The target is the arsenic resistance operon repressor from Bacillota.

Target sequence: MRKIEIYEPAGCASGFCDPAIEKDLLRMEHLVQDLRERGVSISRYNIIDDGPAFLANEAVKTALVEDGVEALPFIVVEGKLESKGEYPTDLEFAKWAGLPWSDLANYANIEKRANALAVEGTESGCGKCG

Starting nanobody binder, numbered sequentially along the chain: EVQLVESGGGLVKPGGSLRLSCAASGFKFSTWGMAWFRQAPGKEREFVSKISSGGTTYYADSVKGRFTISRDNAKNSLYLQMNSLRAEDTAVYYCARWNLISPSLGGIWGQGTLVTVSS

Computed backbone of the complex, before any changes:
């Protein structure tokens, strides 16, 4: 199984968050717990609390200089930056982690239900984001 | 410099099809989600479709089943296949780099390509 690192923005501590962002953060809490229970090495770093971690990873540091903090979250898999500016789906994370096909099928079912709910909840001007 | 260049717009009759393209440069295309938005005359910009960096697709209800978003990371290109076009699909279509946290600050948009659906 591959190592995953999630480099995250400050969150919603003092301001308003888009409901989609709040939903993504709650989903990440559950997903990270589930992946860790399956033995996946997965770490979360917050730019407010974990600044040194952002500076210690050269790919992350470069991405901050190029794209700014507004490009968070960054997803790093085995040291390679794979995603910027969105929280990937549970299935995308499970694939990166290298989970067995039986586990991937479980996440695929969860993703189909989540996408159905997201479409139902799509708001004007900006669709449900992942 | 970051650039997004749309093409493929034009005049088409209702029920027709068009394929929009967006050429991206100046950034690592494969790591970003990408989206199509549109703006009809006198209306606010609206979401059309999004594709994640991992290939997951999302559609506005008004276009679901008629439009298909796709990407080719080797060519740094984003596509929108538009079928069964209707008069209400008339708009300037914009390619955009997706930014969850600050869509307005992300502001990475193409110049747009005009699609006109008229009999």
């Amino acid at each position: 199984m591959r190592k995953i690192e999630i480099y995250e923005p400050a969150g919603c501590a003092s301001g308003f968050c888009d409901p989609a962002i709040e939903k993504d953060l709650l989903r990440m809490e559950h997903l990270v717990q589930d992946l860790r229970e399956r033995g996946v090495s997965i770490s979360r770093y917050n730019i407010i609390d974990d600044g040194p971690a952002f500076l210690a990873n050269e790919a992350v540091k470069t991405a901050l200089v190029e794209d700014g903090v507004e490009a968070l979250p960054f997803i790093v898999v085995e040291g390679k930056l794979e995603s910027k500016g969105e929280y990937p789906t549970d299935l995308e994370f499970a694939k990166w982690a290298g989970l067995p096909w039986s586990d991937l099928a479980n996440y695929a079912n969860i993703e189909k239900r989540a996408n159905a709910l997201a479409v139902e909840g799509t708001e004007s001007g900006c669709g449900k984001c992942g | 410099e970051v650039q997004l260049v749309e093409s493929g717009g034009g005049l088409v009759k209702p029920g027709g099809s068009l394929r929009l393209s967006c050429a991206a440069s100046g950034f690592k295309f494969s790591t970003w989600g990408m989206a199509w938005f549109r703006q009809a005359p006198g209306k606010e910009r609206e979401f059309v479709s999004k594709i994640s960096s991992g290939g997951t697709t999302y559609y506005a209800d008004s276009v679901k089943g008629r439009f298909t978003i796709s990407r080719d990371n080797a060519k740094n290109s984003l596509y929108l296949q538009m079928n069964s076009l209707r008069a209400e699909d008339t708009a300037v279509y914009y390619c955009a780099r997706w930014n969850l946290i600050s869509p307005s600050l992300g502001g990475i948009w193409g110049q747009g390509t005009l699609v006109t659906v008229s009999s």

Nothing here is measured in a lab: every structure and every outcome comes from a computer prediction.

Does G33→Y/G54→N/L100→G strengthen the binder's hold on the target? No, predicted binding gets far weaker. In the template, meaning the best design so far, L100 in CDR3 rests against target I21 and Y87, and its backbone hydrogen-bonds to that of target G85. Binder G33 only grazes target K84 and E86, as G54 does target E92. The mutant cannot be placed reliably on the target, so its contacts are unknown. Larger residues may not fit where the glycines sit, and losing the leucine removes a nonpolar contact, but these effects cannot be separated.

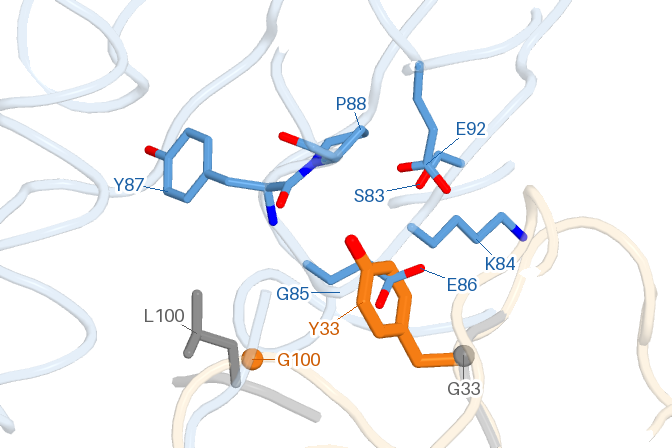
L100→G and G33→Y near target K84, G85, E86 and Y87, with old side chains in gray, new ones in orange and target residues in blue. Dashes in these pictures mark polar contacts in a single prediction; the text goes by what most predictions agree on, which may be fewer bonds.

Is the S102→T mutant a stronger binder than the template? No, it is predicted to be about equivalent. S102 in CDR3 just brushes target E70. Threonine keeps the hydroxyl and adds a methyl group but makes no lasting contact, and neighboring binder I101 loses its contact with target L72. Position 102 seems to contribute little with either small side chain, and the serine stays.

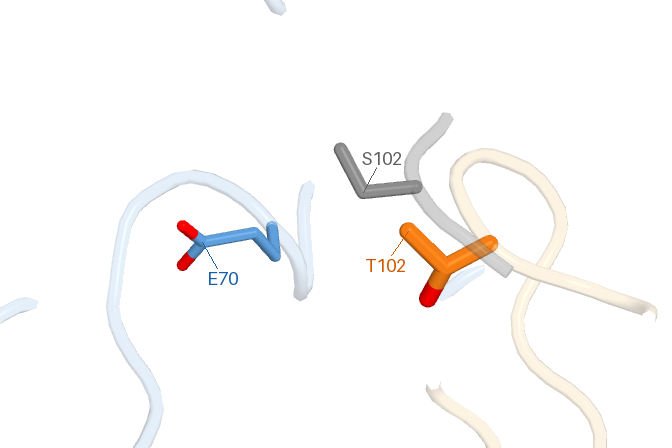
S102→T beside target E70.

Is there any binding penalty from I101→V? Yes, a penalty is predicted. I101 in CDR3 lies against target P9 and L72, both nonpolar. Valine is similarly branched but one carbon smaller, and the mutant has no dependable modelled position. The extra reach of isoleucine may help seat the loop, and the template keeps it.

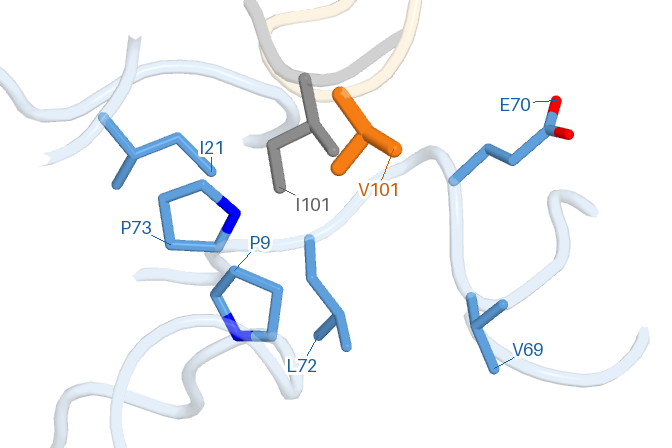
I101→V among target P9, I21, E70 and L72.

Which better describes the W98→S mutant: a stronger binder than the template, or a weaker one? A far weaker one, by prediction. W98 in CDR3 sets its broad ring against target C126, in a loop near the end of the chain. With serine, the bound arrangement becomes uncertain. A small polar side chain probably cannot replace the surface that tryptophan offers to the target or to the binder's own loop.

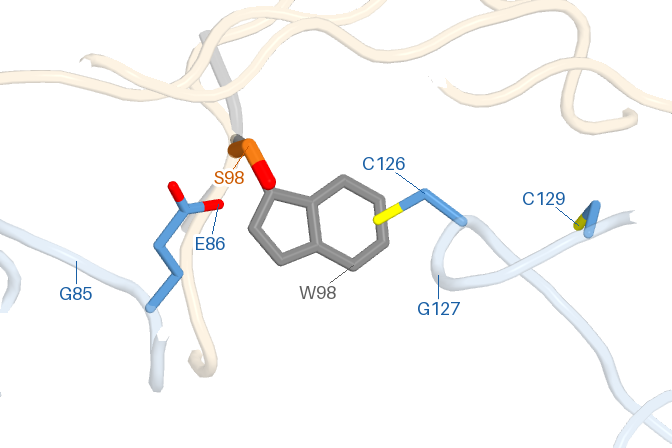
W98→S with target E86, C126 and C129.

Is K50→Q tolerated without loss of affinity? No, much of the predicted affinity is lost. K50 in CDR2 forms a salt bridge with target E86. Glutamine can donate hydrogen bonds but carries no charge, and no convincing complex emerges with it. Since this is the only substitution, the result suggests that a positive charge facing that glutamate is an important anchor.

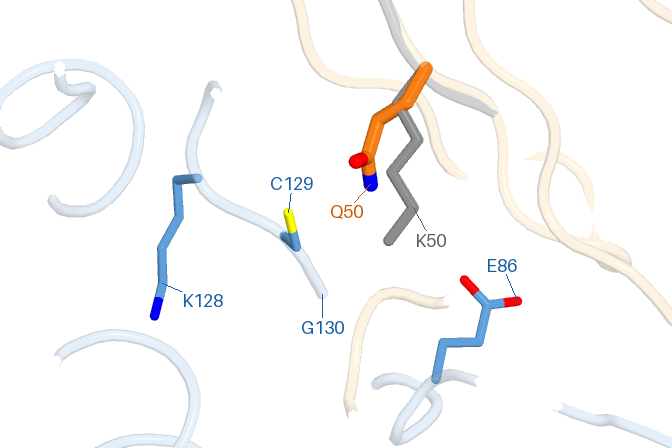
K50→Q near target E86, K128 and C129.

Does W32→D/K50→T/S102→R tighten the binder's grip on the target? No, modelled binding gets much weaker. W32 in CDR1 normally nestles against target D67, A71 and K84, and aspartate would replace its ring with a negative charge near the acidic D67. Threonine at 50 gives up the salt bridge to target E86, while arginine at 102 adds bulk near target E70. The new contacts cannot be read with confidence. Given the K50→Q result, losing the lysine could be enough to explain the drop, though the other substitutions may add to it.

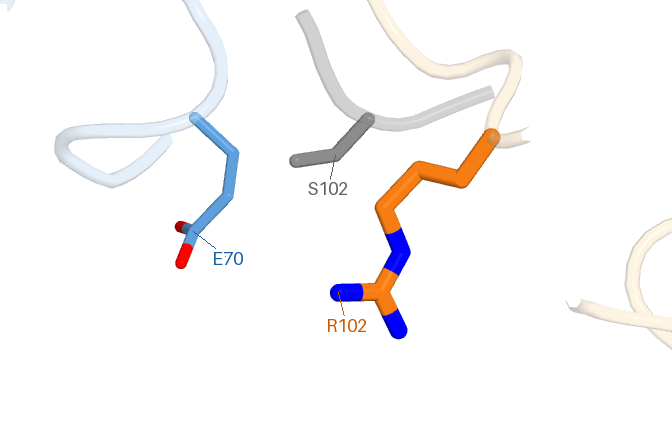
S102→R next to target E70.

Is the L100→R mutant a stronger binder than the template? Yes, it is predicted to be stronger, and it becomes the template. Arginine preserves the backbone hydrogen bond to target G85 and the contact with I21, while trading target Y87 for G85 and E86. Its long nonpolar stem can pack much as leucine does, and its positive tip plausibly suits this acidic surface, although no salt bridge is seen. Elsewhere, binder W98 gains contact with target E86, binder S53 loses its side-chain hydrogen bond to that residue, and binder I101 leaves target P9 and L72. Those lost contacts appear to be dispensable here.

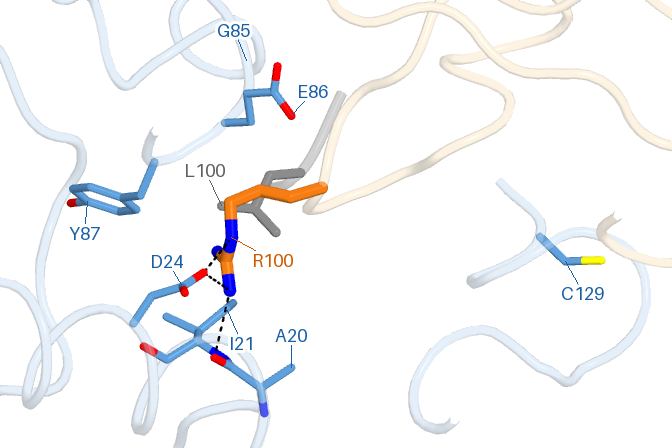
L100→R among target I21, D24, G85, E86 and Y87.

Does W32→Y carry any binding penalty? Yes, a large one is computed. The binder's tryptophan spans target D67, A71 and K84, whereas the tyrosine mutant finds no well-defined fit. Tyrosine is also aromatic, so that property alone is not enough. The site probably needs the size and shape of tryptophan's two fused rings.

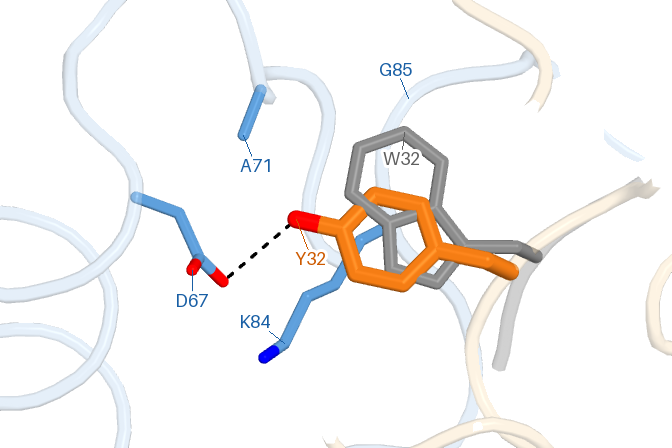
W32→Y with target D67, A71, K84 and G85.

Is the S53→Y mutant better described as a stronger or a weaker binder than the template? A much weaker one, according to the prediction. S53 in CDR2 hydrogen-bonds to target S83 through its side chain and to target E86 through its backbone. Tyrosine also has a hydroxyl, but holds it much farther out on a rigid ring. No trustworthy complex is available to inspect, though crowding at this close approach is a reasonable explanation.

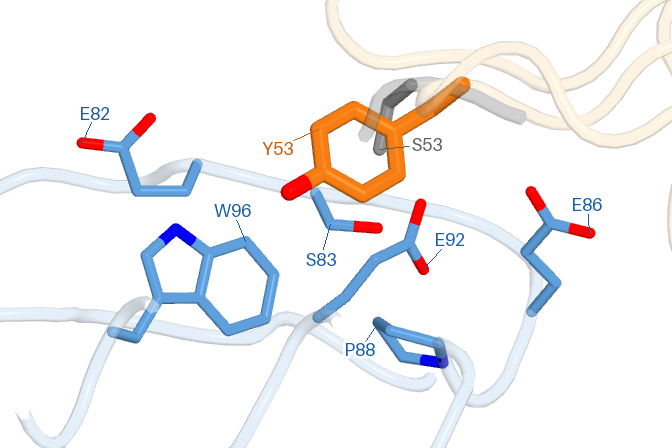
S53→Y near target E82, S83, E86 and W96.

Is W98→Y/R100→G/P103→R tolerated without loss of affinity? No, predicted affinity falls sharply. All three substitutions lie in CDR3, where W98 now touches target E86, R100 meets target I21, G85 and E86, and P103 skims target G127 and G130. The mutant's placement is unresolved. Adding a glycine and removing a proline could loosen the loop just as two large contact side chains shrink, but no single substitution can be blamed.

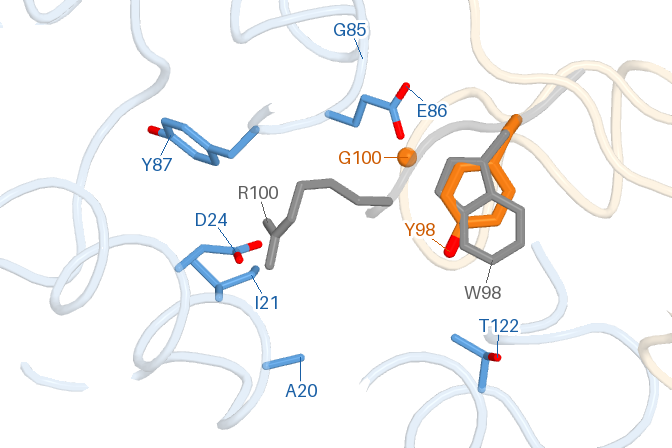
R100→G and W98→Y with target I21, G85, E86 and Y87.

Does L105→G strengthen how the binder holds onto the target? Yes, it strengthens predicted binding, and it joins R100 in the template. Neither leucine nor glycine at this CDR3 position keeps up any contact with the target. The binder shifts, however: its framework residue F47 meets target C126, its K50 and Y58 meet target C129, and its W98 leaves target E86. The benefit therefore looks indirect. Removing bulk or freeing the backbone may let the binder settle against the target's terminal loop.

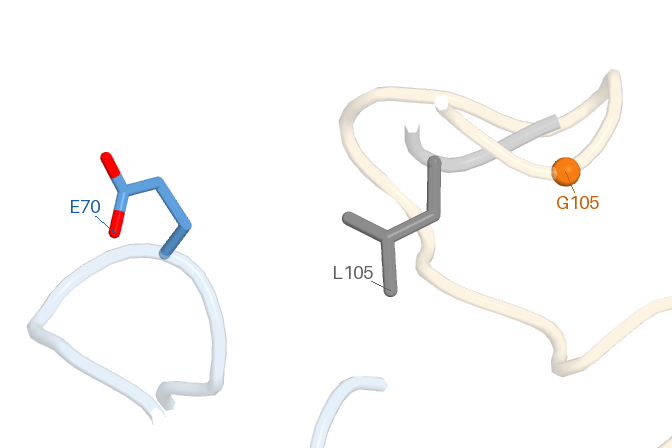
L105→G shown with target E70.

Is the W32→L/N99→R/R100→K mutant a stronger binder than the template? No, it is expected to be far weaker. Binder W32 covers target D67, A71 and K84, binder N99 hydrogen-bonds to the backbone of target E70, and binder R100 now lies along target G85 and Y87. How the replacements sit is unclear. Lysine retains the charge at 100, but arginine may be too long to reproduce the bond at 99. Leucine also removes the tryptophan that even tyrosine fails to replace, making it a plausible contributor.

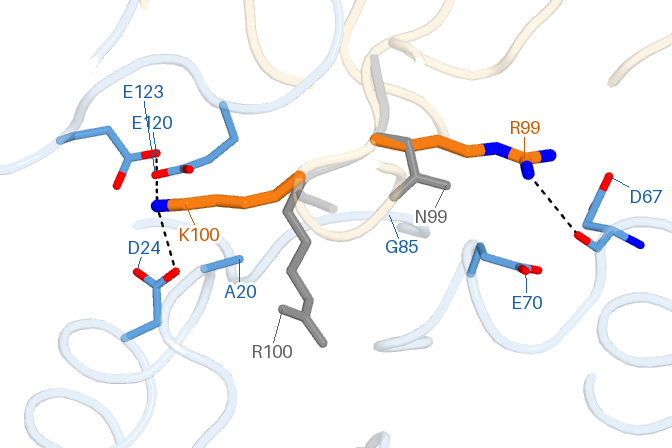
R100→K and N99→R near target D24, D67, E70 and G85.

Any binding penalty from S52→G? Yes, the prediction shows one. S52 in CDR2 hydrogen-bonds to target E92, while glycine has no hydroxyl to offer and only grazes target E86. The backbone of binder G55 picks up a bond to target E92, and binder R100 gains one to the backbone of target L72. Meanwhile, binder K50 loses target C129, and binder Y58 loses both C126 and C129. The new bonds apparently do not make up for the losses, so the template is unchanged.

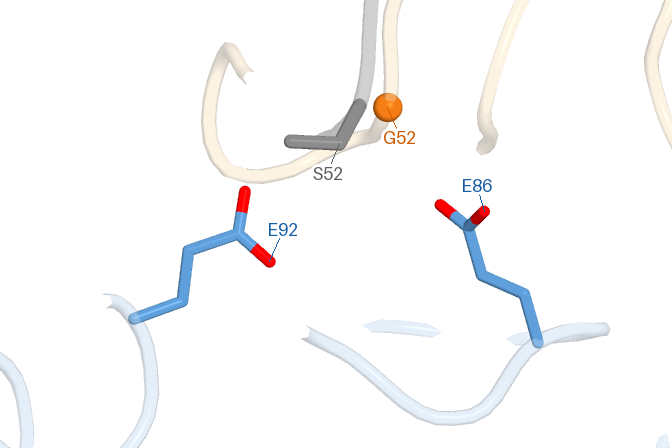
S52→G beside target E86 and E92.

Which describes the T56→S/W98→Y/R100→G mutant: stronger than the template, or weaker? Far weaker in predicted binding. T56 in CDR2 leans on target T89 and hydrogen-bonds to target E92 through both side chain and backbone. Serine keeps the hydroxyl but drops the methyl group. The other substitutions shrink the ring now resting on target C129 and remove the side chain lying along target G85 and Y87. No clear binding geometry results. Both mutants containing W98→Y/R100→G fare badly, which casts suspicion on that pair without isolating either member.

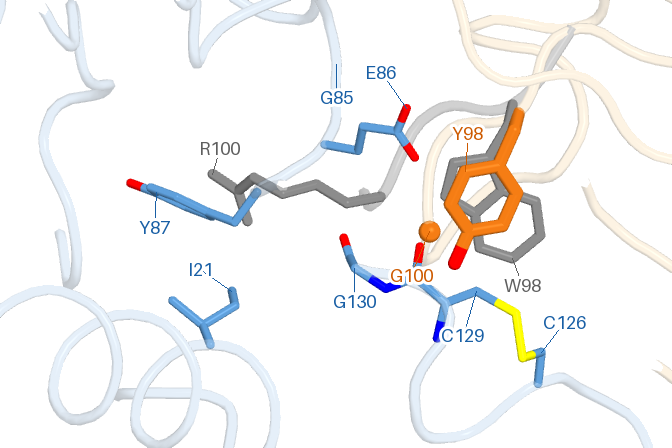
R100→G and W98→Y among target G85, Y87, C126 and C129.

Can the binder take S53→V/W98→S/I101→D without losing affinity? No, the computed loss is large. Valine cannot make the side-chain hydrogen bond to target S83, and serine lacks the ring that meets target C129. Binder I101 now rests on target E70, so aspartate there would bring two negative charges together. These explanations are inferred from the template, since the mutant has no reliable fit, but each position has already proved sensitive to a single substitution.

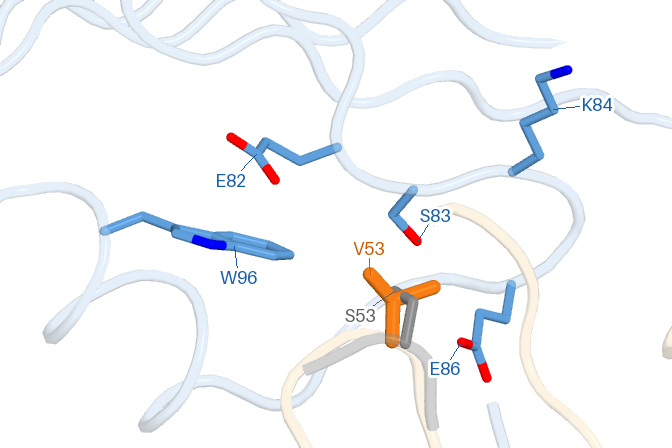
S53→V with target E82, S83, K84 and E86.

Does R97→N strengthen the binder's hold on the target? No, predicted binding becomes far weaker. R97, at the base of CDR3, makes only glancing contact with target D67, and the mutant's bound position is uncertain. The contacts do not explain so large an effect. Arginine may support the loop's shape or provide a longer-range attraction to the acidic target.

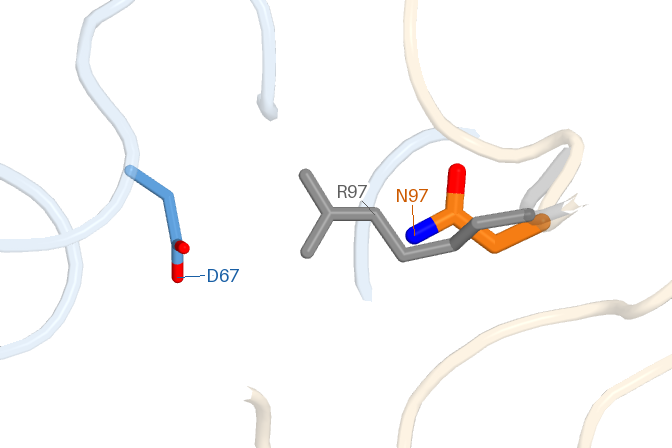
R97→N near target D67.

Is the K28→T/S52→Y/Y58→L mutant a stronger binder than the template? Yes, it is modelled as stronger, and all three substitutions are kept. In CDR2, Y52 exchanges serine's hydrogen bond for packing across target E86, P88, T89 and E92. L58 only brushes target E123, whereas the tyrosine it replaces lies against target C126, K128 and C129. In CDR1, T28 lightly touches target K84, where lysine has no steady partner.

The binder also shifts. Its W32 reaches target G85, its S53 bonds to the backbone of target E82, and its G54 backbone bonds to target E92. In exchange, binder K50 leaves target C129, S53 loses its backbone bond to target E86, and T56 loses its side-chain bond to target E92. Aromatic rings often pack well against proline, so Y52 is a plausible source of the gain, but no mutant tests it alone.

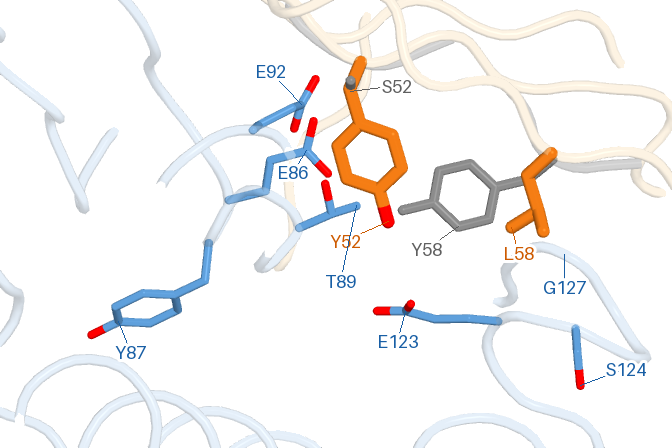
S52→Y and Y58→L with target E86, T89, E92 and E123.

This last mutant ranks best overall. It carries K28→T/S52→Y/Y58→L/L100→R/L105→G relative to the starting design, and is predicted to bind far better than that design, with a confidently modelled interface.

Final binder sequence: EVQLVESGGGLVKPGGSLRLSCAASGFTFSTWGMAWFRQAPGKEREFVSKIYSGGTTLYADSVKGRFTISRDNAKNSLYLQMNSLRAEDTAVYYCARWNRISPSGGGIWGQGTLVTVSS

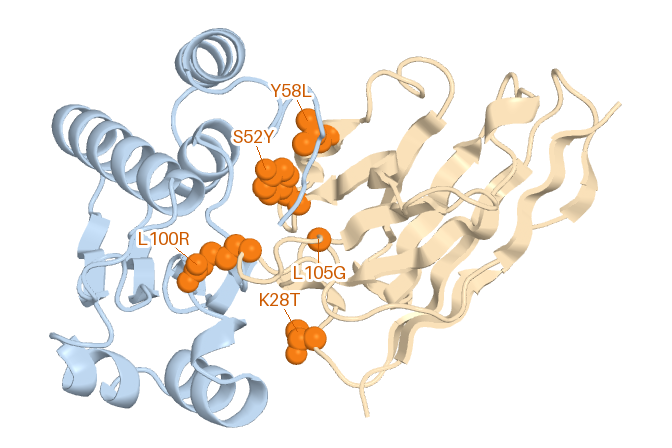
The whole final complex, with the target in pale blue, the binder in pale orange and the side chains that differ from the start as orange spheres.

The predictions favor a binder that grips the target's stretch from L81 to E92 with backbone hydrogen bonds, positive charge and broad packing. Binder T31 and R100 pair their backbones with target K84 and G85, and binder K50 supplies the salt bridge to target E86. Arginine does better than leucine at 100. Tryptophan is preferred at 32, against target D67, A71 and K84, and at 98, against target E86 in the final complex. Beside target E70, binder N99 offers a hydrogen bond and I101 a nonpolar surface.

In CDR2, the favored arrangement has a small hydroxyl side chain at 53 for target S83, with the backbone of binder residues 54 to 56 bonding to target E92. Position 52 seems to need a side chain that engages the target, whether serine by hydrogen bonding or tyrosine, alongside T28 and L58, by packing. Away from direct contact, glycine is favored over leucine at binder position 105.

The predictions argue against neutralizing binder K50 or R97, shrinking W32, W98 or I101, stripping position 52 to glycine, or placing a bulky ring at 53. Even conservative substitutions can cost predicted affinity, and a residue with little target contact is not necessarily free to change.